Side-chain swaps in a nanobody against a ribonuclease P protein

A phenylalanine on a strand of the target, the ribonuclease P protein component from Kallipyga, lay at the heart of the site, where several side chains of a 124-residue nanobody met it. All structures and binding outcomes described here came from computation, and none was measured.

Target sequence: MDGKQTWPQEVRLRKNEDFNRVYRKGKSAFNRDFQIVGCKNSGGSTRFGISLSKKFGKAHDRNRMKRQIKEIIRQNRESFPRGFDFVILPRLKAKEQNYQWLEKSLFHCLSFWSPKKQ

Starting nanobody: QVQLQESGGGLVQAGGSLRLSCTVSGRTSSDYIIGWFRQAAGKGREFVAAMFSDGGNSYHTDSVKGRFTISKDSAKNTMYLQMNSLKPEDTAVYYCAHERLFGVIQAEEAYANWGQGTQVTVSS

Residues are numbered sequentially along each chain, not by an antibody scheme. That phenylalanine, target Phe30, touched Ile33, Glu99, Ile105 and Ala110 of the binder. Nearby, target Arg91 formed salt bridges with the binder's Asp31 and Glu99. Of the binder's three recognition loops, CDR1 reached Phe30 and Arg91, CDR2 lay against target Tyr23, Ser28, Gln35, Lys55 and Arg91, and CDR3 made backbone hydrogen bonds with Ser28 and Phe30.

Every swap was made in the binder. Each variant was built on and compared with the reference, meaning the best design up to that point.

Variant 1. Once p.Ile33Leu was introduced, binding was expected to increase relative to the starting design. This CDR1 position rested against target Phe30 both before and after the swap, so the contacts alone did not explain the gain. Leucine branches one carbon farther from the backbone than isoleucine, which may have let it fit the ring more comfortably. Leu33 was carried forward.

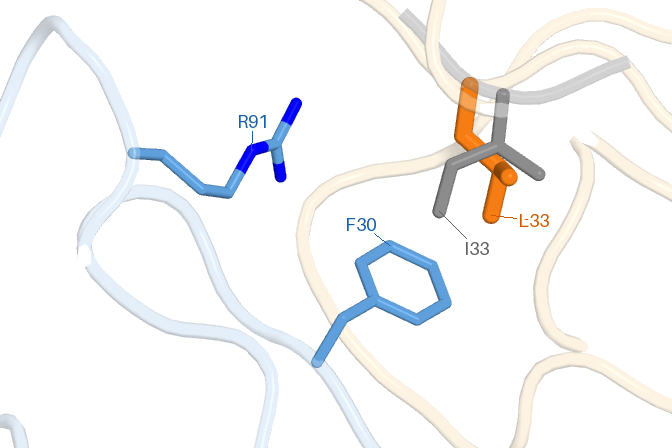
The p.Ile33Leu swap beside target Phe30 and Arg91, with the old side chain gray, the new one orange and target residues blue. These views use one predicted model apiece and draw its polar contacts as dashes; the text counts only contacts that most of the models share.

Variant 2. p.Leu101Pro yielded a binder predicted to grip the target more firmly than the reference. In CDR3, proline kept leucine's contact and backbone hydrogen bond with target Arg32, while binder Asp31 lost its backbone bond to target Arg91. Nothing there accounted for an improvement, but proline restricts backbone rotation and may have held the loop near its bound shape. Pro101 joined the reference.

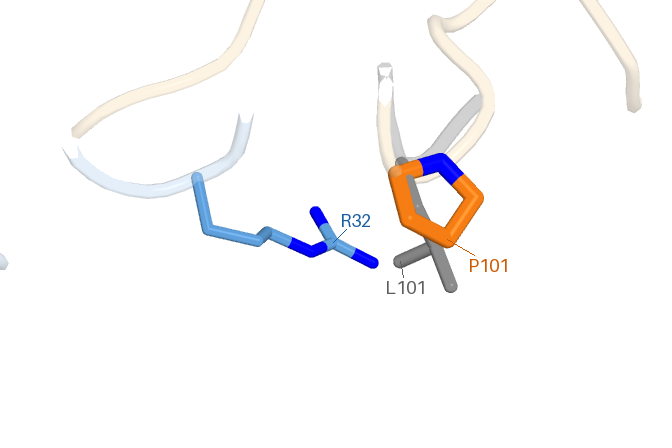
The p.Leu101Pro swap beside target Arg32.

Variant 3. In the p.Phe52Tyr variant, the modelled interaction was greatly weakened. Phe52 of CDR2 had nestled against target Gln35 and Arg91; with tyrosine, the binder could not be placed reliably. The only addition was a hydroxyl, which suggests that the spot lacked either room or a partner for a polar group at the ring's tip. Phe52 stayed.

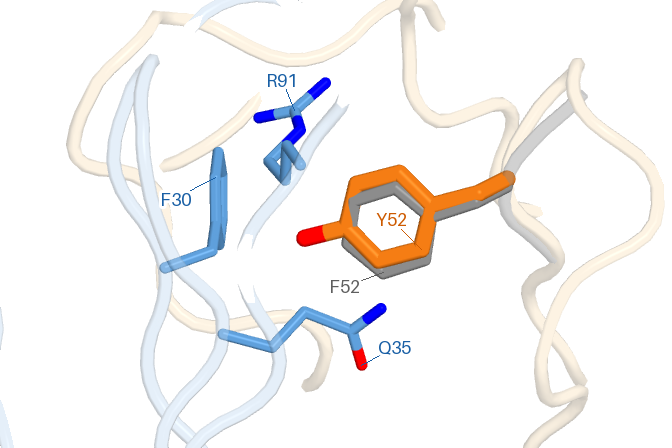
The p.Phe52Tyr variant overlaid on the reference pose, with target Phe30, Gln35 and Arg91.

Variant 4. Predicted affinity following p.Asp54Ser was about that of the reference. Asp54 in CDR2 had hydrogen-bonded through its backbone to target Lys55, whereas serine only grazed that lysine, and binder Phe52 gained contact with target Phe30. An acid near a lysine might look valuable, yet this charge appeared to contribute little. With no gain, the swap was not kept.

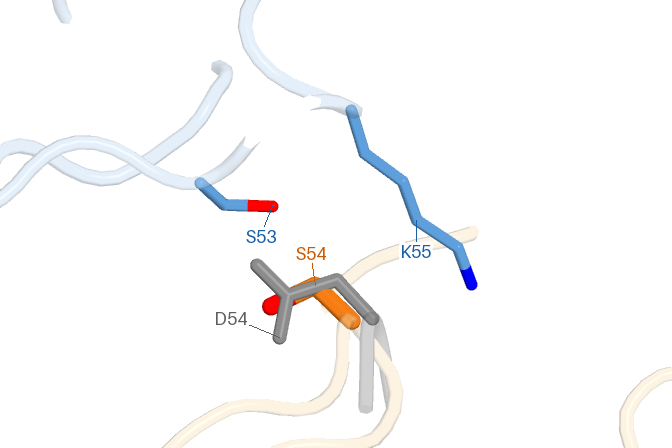
The p.Asp54Ser swap near target Ser53 and Lys55.

Variant 5. With p.Asp31Val + p.Tyr59Leu, binding was expected to fall far below the reference. Asp31 in CDR1 had formed a salt bridge with target Arg91 and a hydrogen bond to the backbone of target Leu92. Tyr59 in CDR2 had leaned on target Ser28 and hydrogen-bonded to Gln35. Neither nonpolar replacement could make such bonds, and both hardly reached the target. Binder Gln106 gained a bond to the backbone of target Gly26, but binder Lys65 came near the like-charged target Arg24. The loss could not be divided between the swaps, and both were dropped.

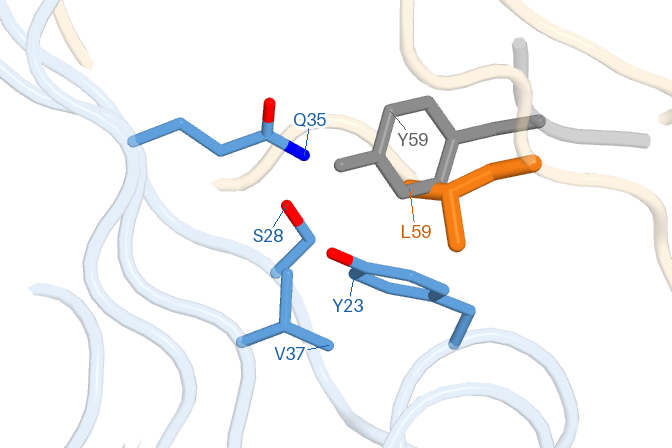
The p.Tyr59Leu swap with target Tyr23, Ser28, Gln35 and Val37.

Variant 6. p.Tyr59Gln gave a binder predicted to hold the target much less firmly. Glutamine still touched target Ser28 but made no hydrogen bond to Gln35. Elsewhere, binder Asp31 lost its bond to the target Leu92 backbone, and Phe52 picked up target Phe30. Polarity alone was evidently not enough at position 59, where tyrosine's rigid ring probably served to place its hydroxyl. The reference was unchanged.

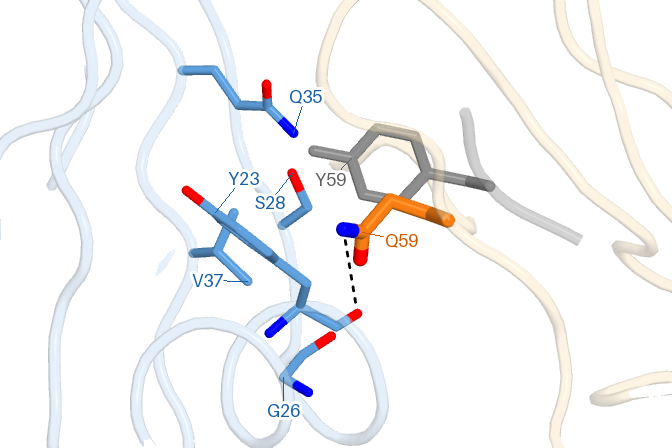
The p.Tyr59Gln swap with target Tyr23, Gly26, Ser28, Gln35 and Val37.

Variant 7. In the p.Phe52Tyr + p.Tyr59Arg variant, the computed interaction was severely weakened. No dependable pose emerged to replace the contacts these CDR2 rings had made with target Ser28, Gln35 and Arg91. Because p.Phe52Tyr had been similarly damaging alone, the result said little about arginine at position 59. Neither swap was retained.

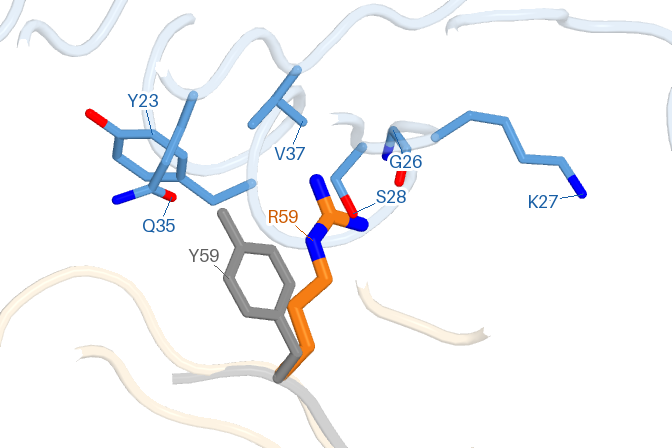
The p.Tyr59Arg swap overlaid on the reference pose, with target Tyr23, Gly26, Lys27, Ser28, Gln35 and Val37.

Variant 8. Modelled affinity after p.Asn57Ser was roughly maintained. This CDR2 position gave up asparagine's contact with target Tyr23 and, as serine, hydrogen-bonded to target Gln35. The exchange may have been an even one, with either small polar residue finding a partner. Asn57 remained in the reference.

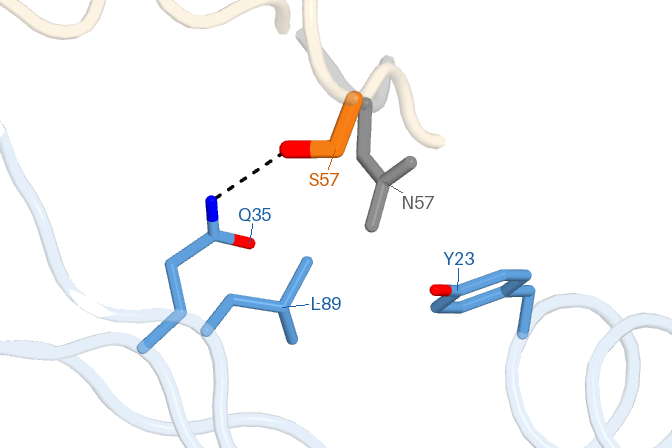
The p.Asn57Ser swap with target Tyr23, Gln35 and Leu89.

Variant 9. Once p.Tyr59Gly was made, binding was expected to decrease sharply. Without a side chain, position 59 lost target Ser28 and Gln35 and made no lasting contact. Binder Asn57 reached target Leu89 and Asp31 regained its backbone bond to Arg91, but binder Lys65 again approached target Arg24. Together with the glutamine result, this pointed to a need for tyrosine's ring, its hydroxyl or both. Tyr59 was kept.

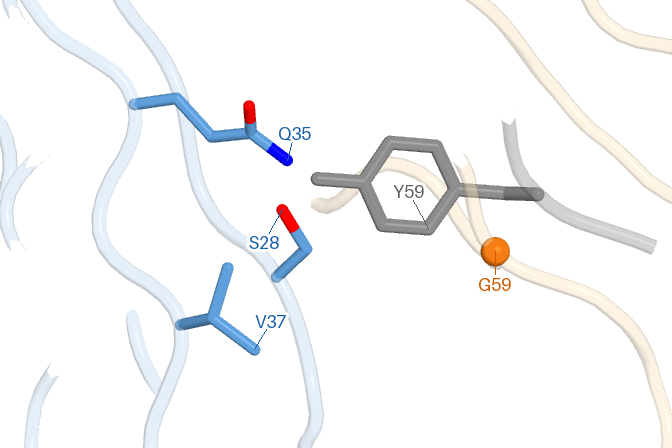
The p.Tyr59Gly swap with target Ser28, Gln35 and Val37.

Variant 10. p.Pro101Gly + p.Gly103Arg produced a binder with a far weaker predicted grip. These CDR3 residues had paired backbone to backbone with target Arg32 and Phe30, respectively, and the variant had no trustworthy pose. Glycine may have loosened the loop, or arginine may have been too bulky where the chains ran close together. The two effects were not separated, and both swaps were discarded.

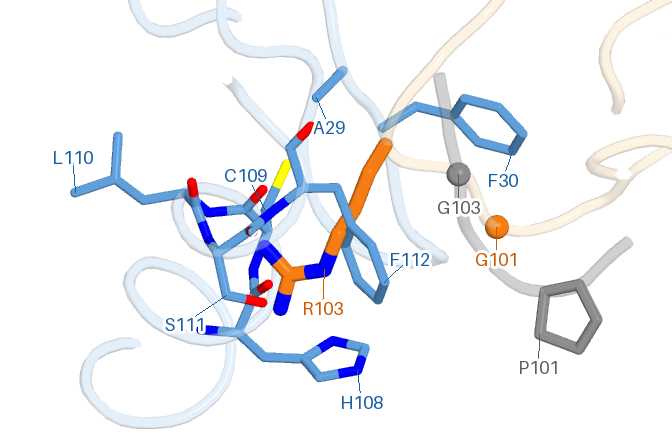
The p.Pro101Gly + p.Gly103Arg variant overlaid on the reference pose, with target Ala29, Phe30, His108 and Phe112 among the residues drawn.

Variant 11. In the p.Phe102Gly variant, the predicted interaction was largely preserved. The ring of this CDR3 residue had touched target Asn31, His108 and Phe112. Glycine gave those up and made a backbone hydrogen bond with target Phe30, while binder Pro101 reached Asn31 and Phe52 reached Phe30. Either the new contacts compensated or the ring had added little. The swap was not adopted.

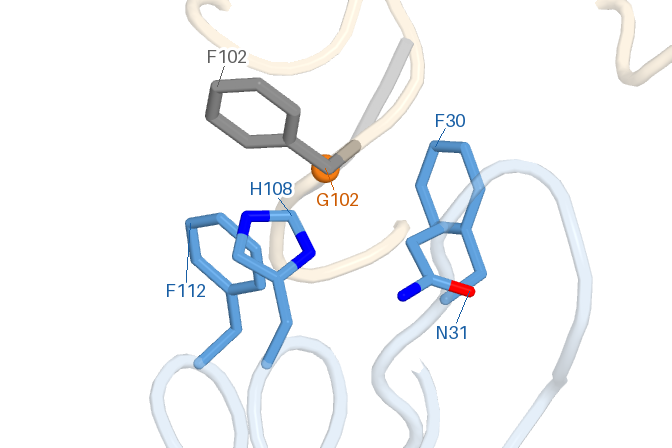
The p.Phe102Gly swap with target Phe30, Asn31, His108 and Phe112.

Variant 12. Computed affinity following p.Phe102Arg stayed close to the reference. Arginine lay against the same target residues as phenylalanine, Asn31, His108 and Phe112, as its long chain and flat tip would allow. Since the position accepted both a charge and no side chain at all, it seemed to be a forgiving edge of the interface. Phe102 stayed.

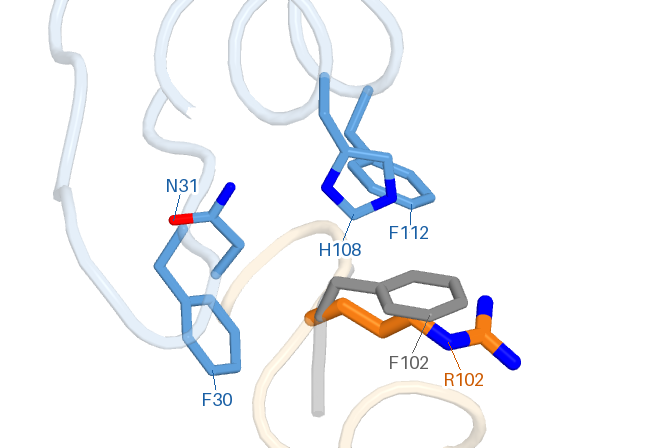
The p.Phe102Arg swap with target Phe30, Asn31, His108 and Phe112.

Variant 13. With p.Phe52Asp, binding was expected to drop steeply. The ring that had met target Gln35 and Arg91 was gone, and no credible bound arrangement was found. An acid might seem a natural partner for Arg91, but this result and the tyrosine one both suggested that the spot suited a nonpolar surface of the right shape. The reference stood.

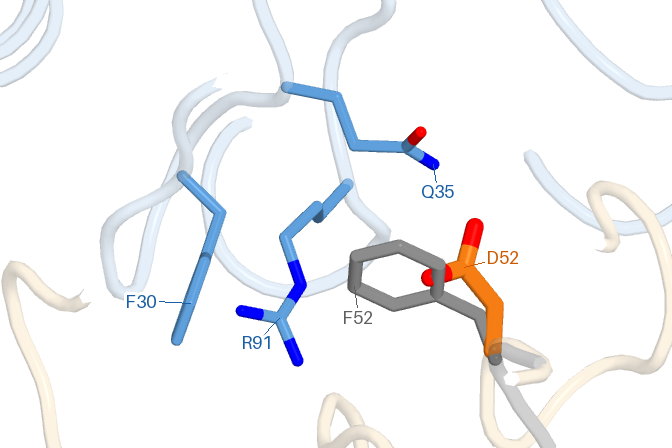
The p.Phe52Asp variant overlaid on the reference pose, with target Phe30, Gln35 and Arg91.

Variant 14. p.Tyr32Phe yielded a binder predicted to grip about as firmly as the reference. With either ring, this CDR1 residue only brushed target Arg91. The hydroxyl appeared dispensable, as would be expected of a group with no bond to the target. Tyr32 was left in place.

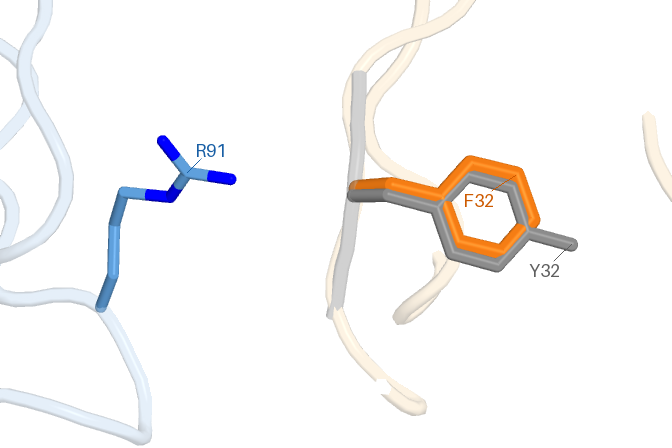
The p.Tyr32Phe swap near target Arg91.

Variant 15. In the p.Asp54Ile + p.Ile105Thr variant, the modelled interaction was strengthened. In CDR2, Ile54 traded a backbone bond to target Lys55 for contact with Lys55 and Leu92, whose hydrocarbon portions suit a nonpolar neighbor. In CDR3, Thr105 gave up isoleucine's contact with target Phe30 but stayed against Ser28, hydrogen-bonding to it through both side chain and backbone. Binder Phe52 gained target Phe30, and Asn57 left target Tyr23. Either swap could have driven the gain, and both entered the reference.

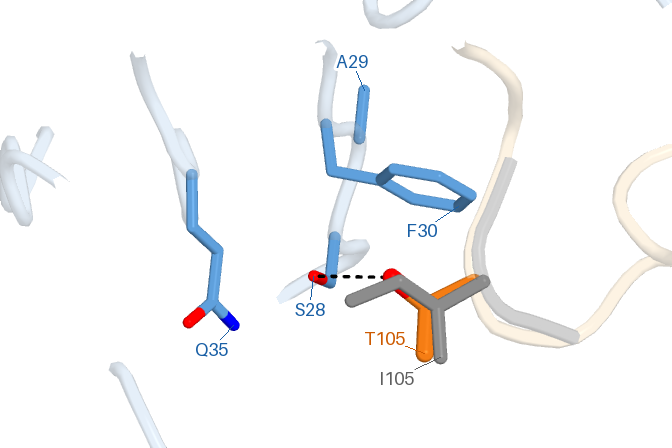
The p.Ile105Thr swap with target Ser28, Ala29, Phe30 and Gln35.

Variant 16. Predicted affinity following p.Asp31Leu + p.Phe52Tyr fell far short of the new reference. Asp31 had bonded to target Arg91 and Leu92, and Phe52 had sat among Phe30, Gln35 and Arg91; the variant could not be positioned with confidence. Leucine cannot form a salt bridge, but Tyr52 had already caused a large loss by itself, so leucine's share was unknown. Both were set aside.

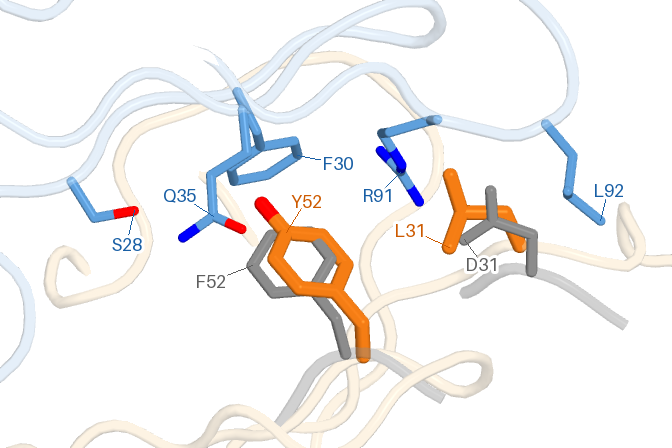
The p.Asp31Leu + p.Phe52Tyr variant overlaid on the reference pose, with target Ser28, Phe30, Gln35, Arg91 and Leu92.

Variant 17. Once p.Asp31Glu + p.Phe52Leu was introduced, binding was expected to decrease. Glu31 preserved the salt bridge to target Arg91 and the bond to the Leu92 backbone, though its own backbone no longer bonded to Arg91. Leu52 kept target Gln35 but lost Phe30 and Arg91, and binder Gln106 gained a bond to the target Ser28 backbone. The drop was milder than with tyrosine or aspartate at 52, consistent with leucine being nonpolar but undersized, although the longer acid may also have cost something. Neither swap was kept.

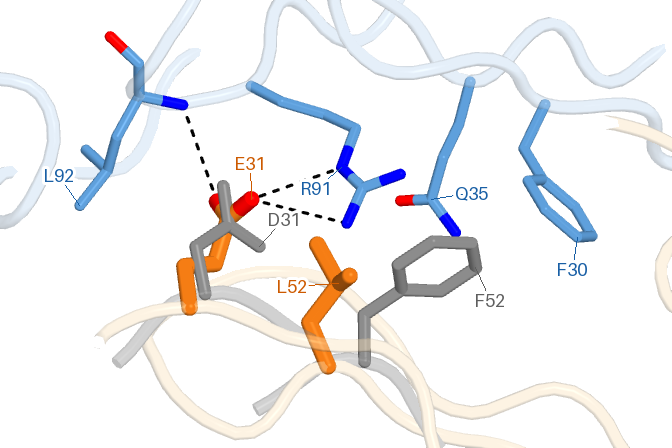
The p.Asp31Glu + p.Phe52Leu swaps with target Phe30, Gln35, Arg91 and Leu92.

Variant 18. p.Tyr32Arg gave a binder predicted to hold the target far less firmly. Tyr32 had made only glancing contact with target Arg91, yet no convincing pose survived, so lost contacts offered little explanation. Since phenylalanine had been tolerated, the ring may have supported the shape of CDR1, or the new positive charge may have been repelled by Arg91. The swap was dropped.

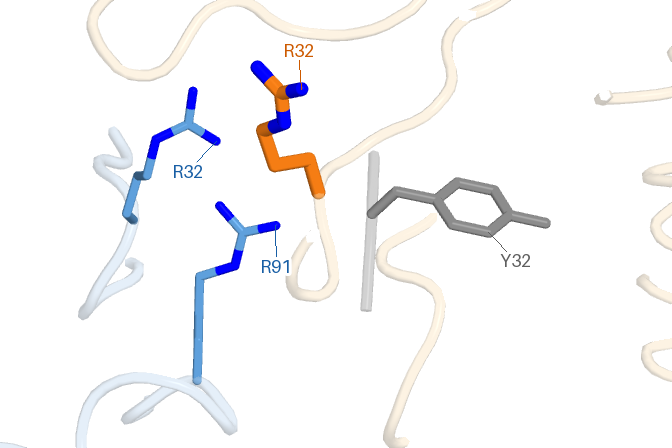
The p.Tyr32Arg variant overlaid on the reference pose, with target Arg32 and Arg91.

The best design overall was variant 15, carrying p.Ile33Leu + p.Asp54Ile + p.Leu101Pro + p.Ile105Thr. It was predicted to bind far better than the starting nanobody, with a confidently modelled interface.

Final nanobody: QVQLQESGGGLVQAGGSLRLSCTVSGRTSSDYLIGWFRQAAGKGREFVAAMFSIGGNSYHTDSVKGRFTISKDSAKNTMYLQMNSLKPEDTAVYYCAHERPFGVTQAEEAYANWGQGTQVTVSS

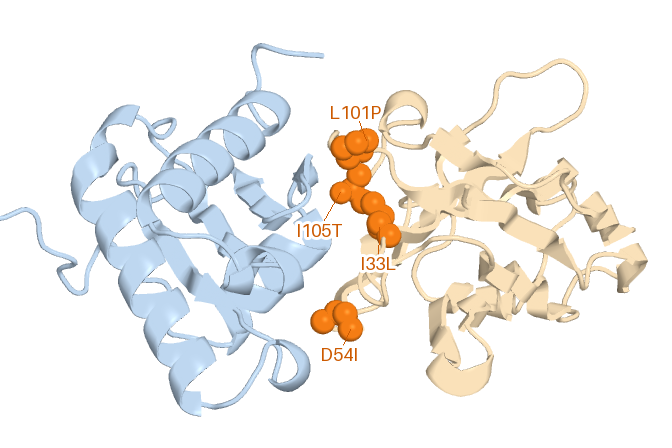
The whole final complex, with the target pale blue, the binder pale orange and the side chains that differ from the start as orange spheres.

For this target, the predictions favored a binder that surrounded Phe30 and Arg91 and also engaged Ser28 and Gln35. The clearest needs were phenylalanine at binder position 52, against Phe30, Gln35 and Arg91, and tyrosine at 59, hydrogen-bonded to Gln35. Leucine was preferred to isoleucine at 33, beside Phe30. Asp31 and Glu99 supplied acids for Arg91, although Asp31 was never changed alone and Glu99 was never changed at all.

In CDR3, the predictions favored proline at 101, with Gly103 retained, where the backbone paired with target Arg32 and Phe30. Nonpolar Ile54 by target Lys55 and Leu92 and hydroxyl-bearing Thr105 by Ser28 were favored as a pair. Binder positions 57 and 102 tolerated the swaps tried, and either tyrosine or phenylalanine served at 32. The changes to avoid, by these predictions, were a polar or charged group at 52, loss of the tyrosine at 59, arginine at 32, and glycine at 101 combined with arginine at 103.